# Designing a nanobody against a Mycoplasmatota thioredoxin

The binder covers a patch made mostly of loops on a thioredoxin from Mycoplasmatota. The patch takes in an exposed tryptophan beside the active-site cysteines, along with neighbouring stretches of accessible backbone.

Target sequence: MNKNDNLNLRLIDFYAEWCGPCKVVAKMLEEISGQLTDVVFEKMNVDEDRDSVKNLGITSIPTVILFKNGVEVGRKVGFVFKDVLIAWINDFRN

Starting nanobody sequence: QVQLQESGGGLVQAGGSLRLSCAASGSGINIIRGGWYRQAPGKLRELVAAIYSDGSTTYADSVKGRFTISRDNAKNTVYLQMNSLKAEDTAVYYCNAWIDGGDGLIAYWGQGTQVTVSS

Here is the predicted structure of the unmutated complex.
Amino acid sequence: MNKNDNLNLRLIDFYAEWCGPCKVVAKMLEEISGQLTDVVFEKMNVDEDRDSVKNLGITSIPTVILFKNGVEVGRKVGFVFKDVLIAWINDFRN
Amino acid sequence: QVQLQESGGGLVQAGGSLRLSCAASGSGINIIRGGWYRQAPGKLRELVAAIYSDGSTTYADSVKGRFTISRDNAKNTVYLQMNSLKAEDTAVYYCNAWIDGGDGLIAYWGQGTQVTVSS
């Protein structure tokens, strides 16, 4: 999976289709992904992957989890302003 | 802090009916999604039915036409009417609610109520 170690930061946005605040955060992350092209951005629908929700302890949505080299380095729970998200992600970029 | 309390489970003969209730206690409760899940011994927990704030519903194929989910927003309660019960409906039934917490939605779970369908 990581034979190409040039991109080692991954962000997963946990959401549901019926979650209003999730849509706001998803739009922010789409905008950020256009700026931070060295970060892999993914989405996970909590209705579709109950194992990940359970294993990662997701009890609130939206939840954004940041992984570096496959290891969770942090998470943001609930709505967070765009500039806070950018600053947070940048703390882990090389 | 929100607590969910299930009630209405028990022992019933095949072909019978039960009504499960799930009452959310706390102030300012706004249930965005209520649901019932079930888990039989040795099986994974599965969604039985869900109801949304707009009144729309979803059902597992195995219960369609027999079970009806409903809600009473004034009482912060979600119901599951279970008709034409079969032995394969035997399980622990868990209430789930996603409740508006301001900055997002927070999931709560009840402790579960046993439903046993005999014969």

Residues are numbered sequentially along each chain, not by an antibody scheme. All structures and binding effects described here are computed, not measured.

At the start, binder R33 in CDR1 and Y52 in CDR2 both touch target W18, and R33 forms a salt bridge with target D47. CDR3 supplies the remaining contacts through W98, D103, L105 and A107. Each round makes one replacement in the incumbent, the best design so far.

## Round 1: L105A

Following L105A, the binder is predicted to hold the target about as tightly as before. This CDR3 leucine lies against target W18, C19 and I61. Alanine retains only the W18 contact, but the backbone hydrogen bonds to target S60 and I61 survive, and binder I32 and D103 now touch target W18 and G78, respectively. These gains may offset the lost bulk. The incumbent keeps leucine.

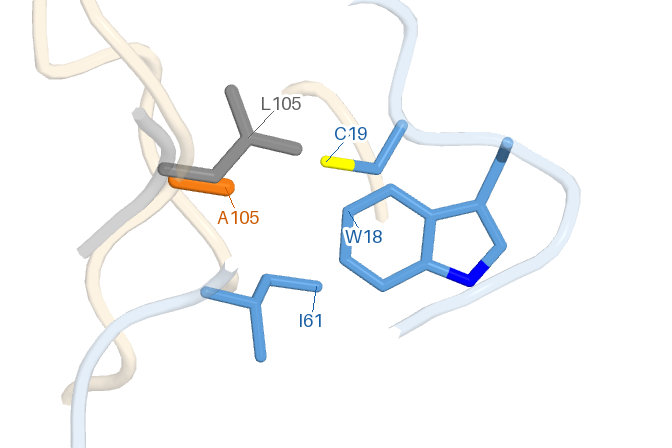
L105A near target W18, C19 and I61, with the old side chain gray, the new one orange and target residues blue. These views use one predicted model apiece and draw its polar contacts as dashes; a bond that most other predictions lack is treated as absent in the text.

## Round 2: G104P

With G104P, predicted affinity falls sharply. The CDR3 glycine only grazes target P21, I61 and P62, and the proline variant has no reliable modelled placement. Proline restricts backbone angles and lacks an amide hydrogen, so it may distort a segment whose neighbours on both sides hydrogen-bond to the target. Glycine stays.

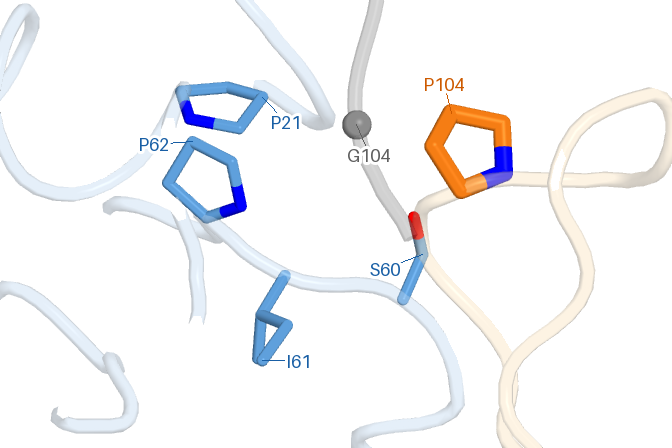
G104P overlaid on the earlier pose, with target P21, S60, I61 and P62.

## Round 3: Y52Q

In CDR2, Y52Q strengthens predicted binding. Both tyrosine and glutamine rest against target W18, so the contacts do not explain the gain. A slimmer, more flexible side chain may fit more comfortably beside the indole ring. Q52 enters the incumbent.

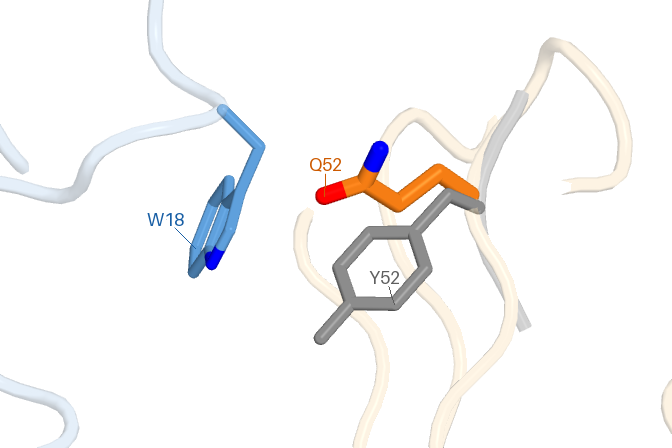
Y52Q beside target W18.

## Round 4: R33F

R33F appears to hurt predicted binding badly. The CDR1 arginine both lies against target W18 and pairs with target D47. Phenylalanine could in principle pack on a tryptophan, but it cannot form a salt bridge, and the model finds no convincing arrangement for the complex. Arginine is retained.

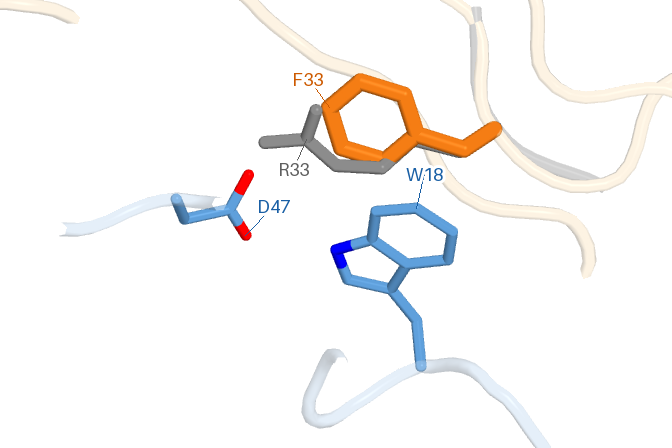
R33F overlaid on the earlier pose, with target W18 and D47.

## Round 5: R33K

Judged against the incumbent, R33K gives weaker predicted binding. Lysine preserves both the contact with target W18 and the salt bridge to target D47, so charge alone seems insufficient. Arginine's flat guanidinium group may stack better on the ring and offer more hydrogen bonds to the carboxylate. The replacement is dropped.

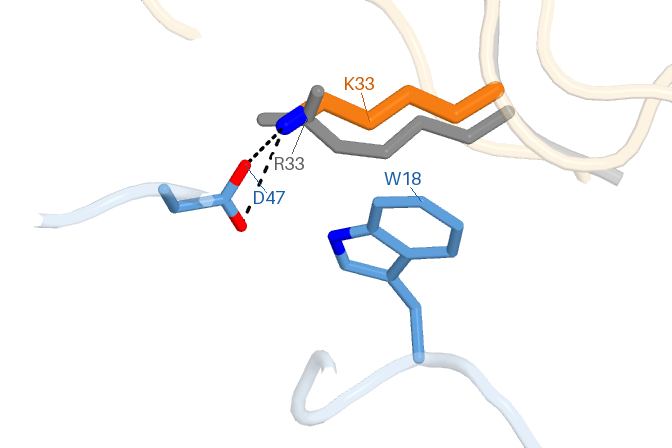
R33K with target W18 and D47.

## Round 6: R33Y

After R33Y, the binder is expected to bind far less tightly, and its position on the target becomes uncertain. Tyrosine has a hydroxyl that can donate a hydrogen bond, but this apparently cannot substitute for arginine's charge opposite target D47. R33 remains.

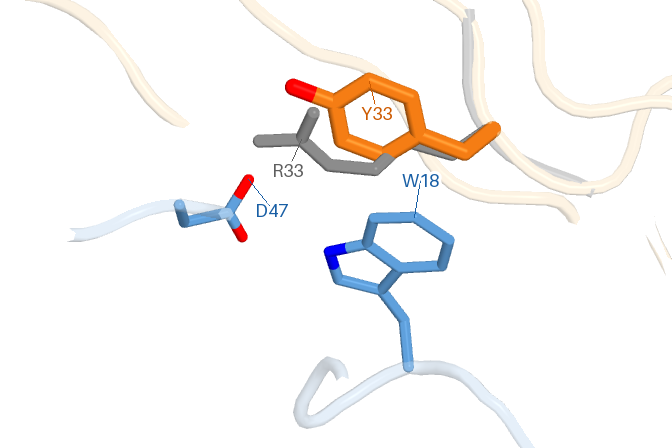
R33Y superimposed on the earlier pose, near target W18 and D47.

## Round 7: L105W

L105W brings a large fall in predicted affinity. In the incumbent, leucine touches target W18 and C19 while its backbone bonds to target S60 and I61. No dependable pose emerges with tryptophan. Its broad double ring may be too large to fit without displacing that backbone, so leucine stays.

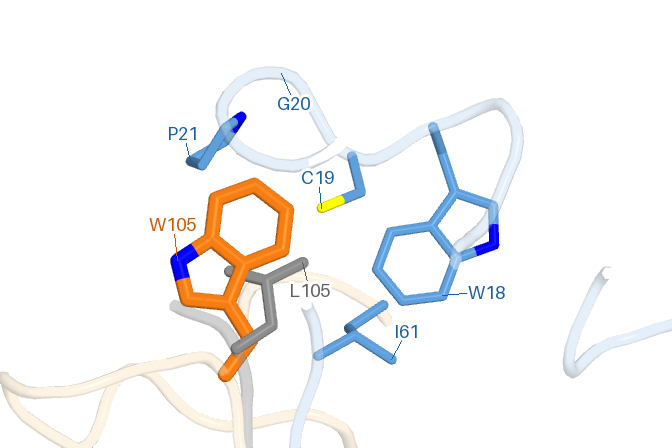
L105W with target W18, C19, G20, P21 and I61.

## Round 8: D103F

In CDR3, D103F leaves predicted binding essentially as it is. Aspartate and phenylalanine make the same backbone-to-backbone hydrogen bond with target F79, and the new ring adds no packing. A contact made through the main chain plausibly explains why such different residues perform alike. The incumbent keeps aspartate.

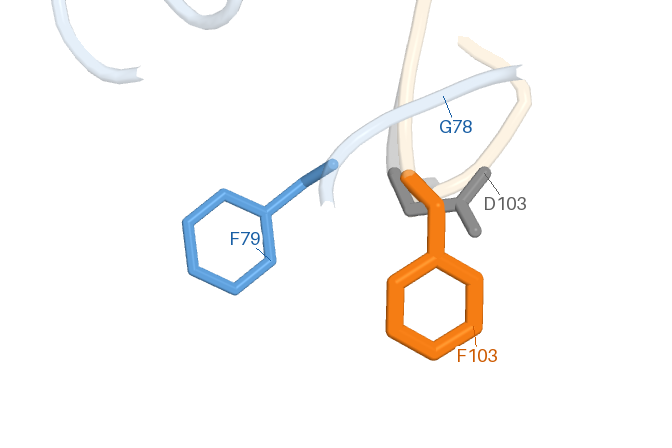
D103F beside target G78 and F79.

## Round 9: A107E

A107E seems to help predicted binding. The CDR3 alanine touches target T59 and shares a backbone hydrogen bond with it. Glutamate gives up the packing, keeps the bond and reaches target R50 to form a salt bridge. This new charge pair is the likely source of the gain, and E107 joins Q52 in the incumbent.

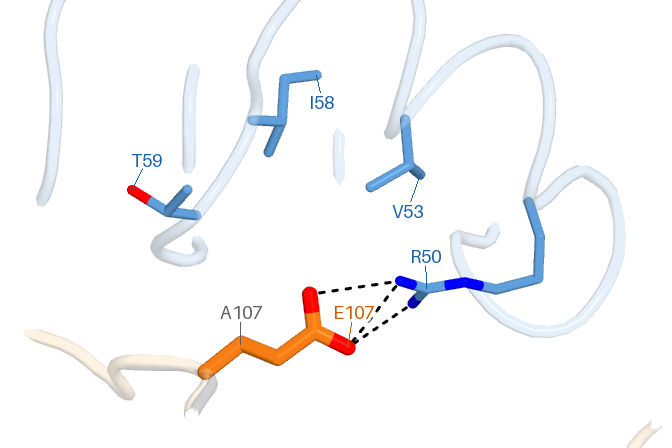
A107E with target R50, V53, I58 and T59.

## Round 10: R33A

Relative to the incumbent, R33A greatly diminishes predicted binding and leaves no trustworthy pose. A methyl group can neither pair with target D47 nor cover target W18 as arginine does. Since a small residue fares as poorly as the aromatics, crowding alone is unlikely to explain this position's sensitivity. Arginine is kept.

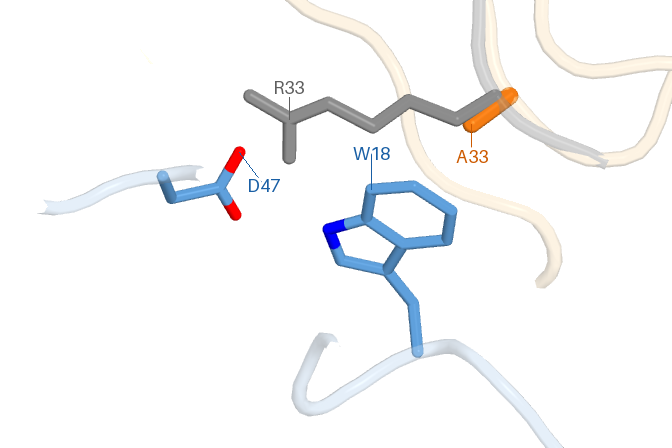
R33A laid onto the earlier pose, with target W18 and D47.

## Round 11: W98F

Following W98F, the binder is predicted to bind much less tightly. This CDR3 tryptophan spans target W18, S60 and I61, linking two loops of the patch. The phenylalanine variant cannot be placed with confidence, perhaps because a single ring is too small to bridge them. W98 stays.

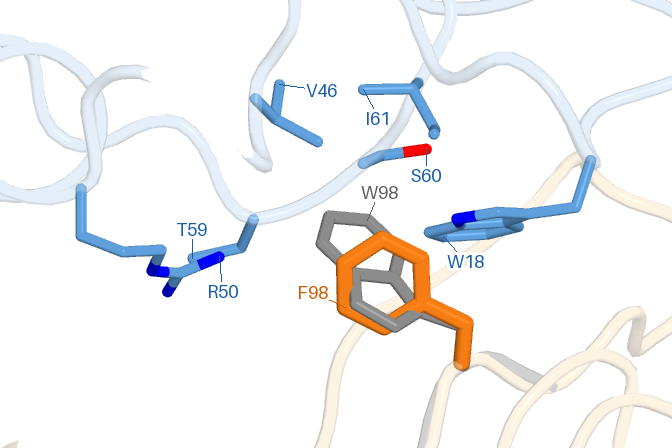
W98F overlaid on the earlier pose, with target W18, V46, R50, T59, S60 and I61.

## Round 12: W98V

With W98V, computed affinity drops steeply, again without a credible pose. Valine is hydrophobic but has much less reach than tryptophan. Together, the two replacements suggest that packing across target W18, S60 and I61 depends on the indole's size and shape. The incumbent is unchanged.

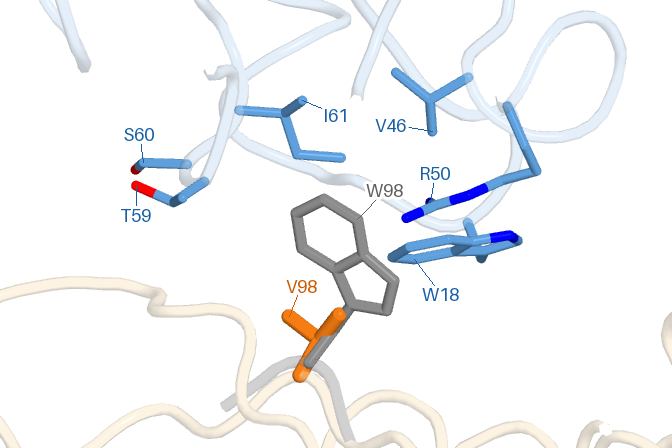
W98V superimposed on the earlier pose, among target W18, V46, R50, T59, S60 and I61.

## Round 13: G104R

In CDR3, G104R strengthens predicted binding. Where glycine only brushes the surface, arginine packs against target S60 and V77, although binder L105 loses its backbone hydrogen bond to S60. No new salt bridge appears, so the benefit probably comes from the long side chain covering more of the target. R104 is carried forward with Q52 and E107.

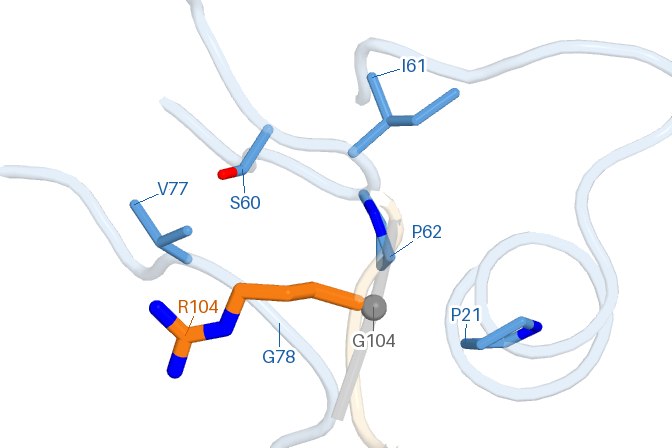
G104R with target P21, S60, I61, P62, V77 and G78.

## Round 14: G102N

G102N appears neutral for predicted binding. Glycine and asparagine alike make only glancing contact with target P21. This CDR3 position seems to lie at the margin of the interface, where the added amide finds no partner. Glycine is retained.

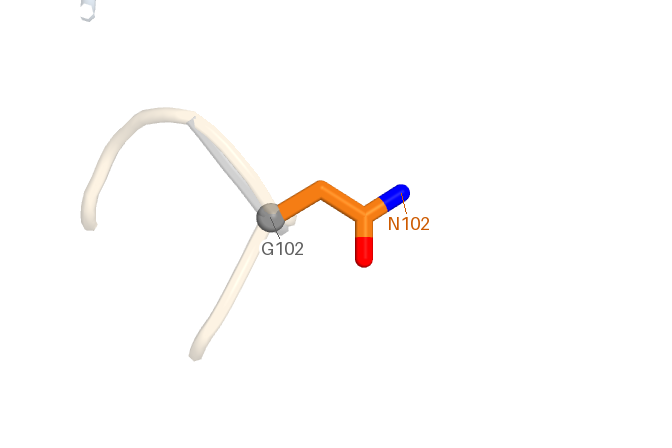
G102N, with no target residue close enough to be drawn.

## Round 15: L105Y

Judged against the incumbent, L105Y makes little difference to predicted binding. Tyrosine keeps leucine's contacts with target W18 and C19 and the backbone bond to target I61, and it also reaches target P21. Binder I32 and W98 gain contacts with target W18 and V46, respectively, yet no clear advantage follows. The single ring may fit where tryptophan's does not, although the incumbent has changed since that round. Leucine stays.

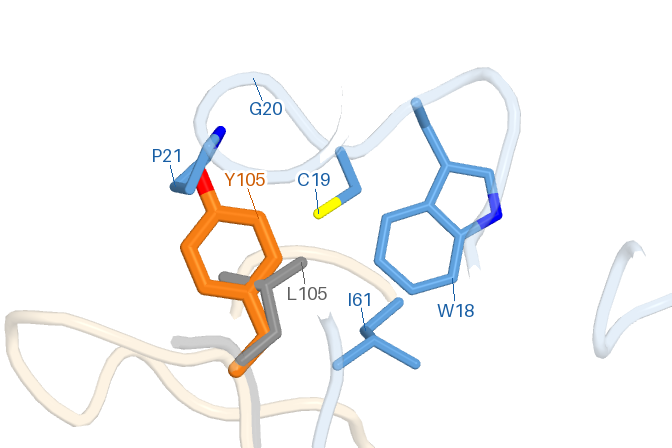
L105Y with target W18, C19, G20, P21 and I61.

## Round 16: D103H

After D103H, the binder is expected to bind far less tightly. The incumbent's aspartate now touches target F79 as well as bonding to its backbone. Histidine keeps both interactions and adds target G78, while binder W98 gains target V46. These contacts do not account for the decline. Nor is lost charge a sufficient explanation, since phenylalanine is tolerated in an earlier incumbent. D103 remains.

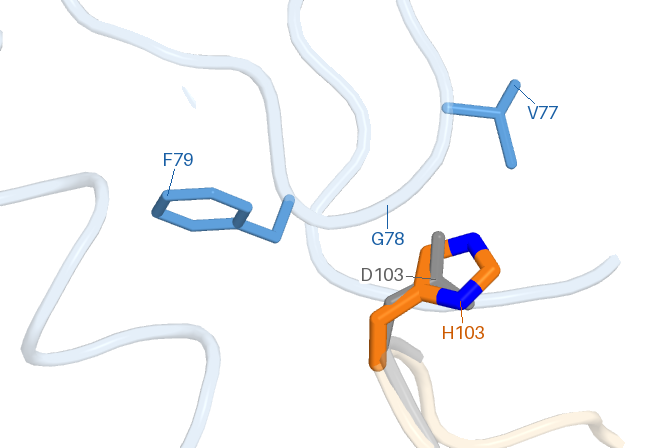
D103H near target V77, G78 and F79.

## The final design

The best design combines Y52Q, A107E and G104R. Its predicted binding is far better than that of the starting nanobody, and its interface is modelled with confidence.

Final nanobody sequence: QVQLQESGGGLVQAGGSLRLSCAASGSGINIIRGGWYRQAPGKLRELVAAIQSDGSTTYADSVKGRFTISRDNAKNTVYLQMNSLKAEDTAVYYCNAWIDGGDRLIEYWGQGTQVTVSS

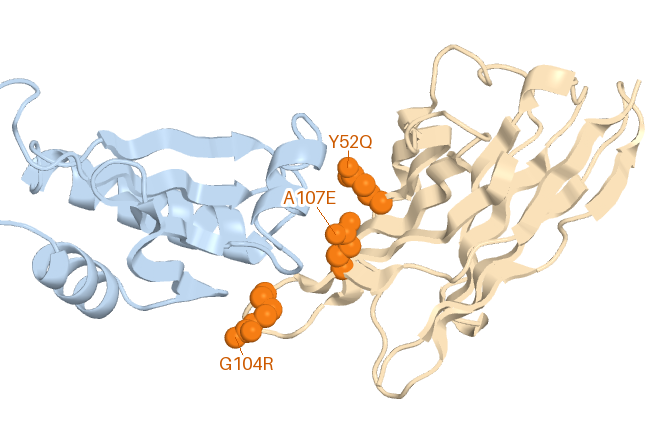
The final complex, with the target pale blue, the binder pale orange and side chains that differ from the start as orange spheres.

## What this target wants from a binder

The predictions favor a binder that surrounds target W18, with arginine at binder position 33 also pairing with target D47 and tryptophan at 98 bridging to target S60 and I61. Glutamine is preferred to tyrosine at binder position 52. Glutamate at 107 adds a second salt bridge, to target R50, and arginine at 104 extends the packing to target S60 and V77.

The favored CDR3 also keeps backbone hydrogen bonds from positions 103, 105 and 107 to target F79, I61 and T59, respectively. Side chains have some latitude here: alanine or tyrosine can stand in for leucine at 105, phenylalanine for aspartate at 103, and asparagine for glycine at 102, each without clear predicted gain.

The predictions argue against replacing binder R33, even with lysine, and against shrinking W98. They also disfavor proline at 104, tryptophan at 105 and histidine at 103, the last despite its extra contacts.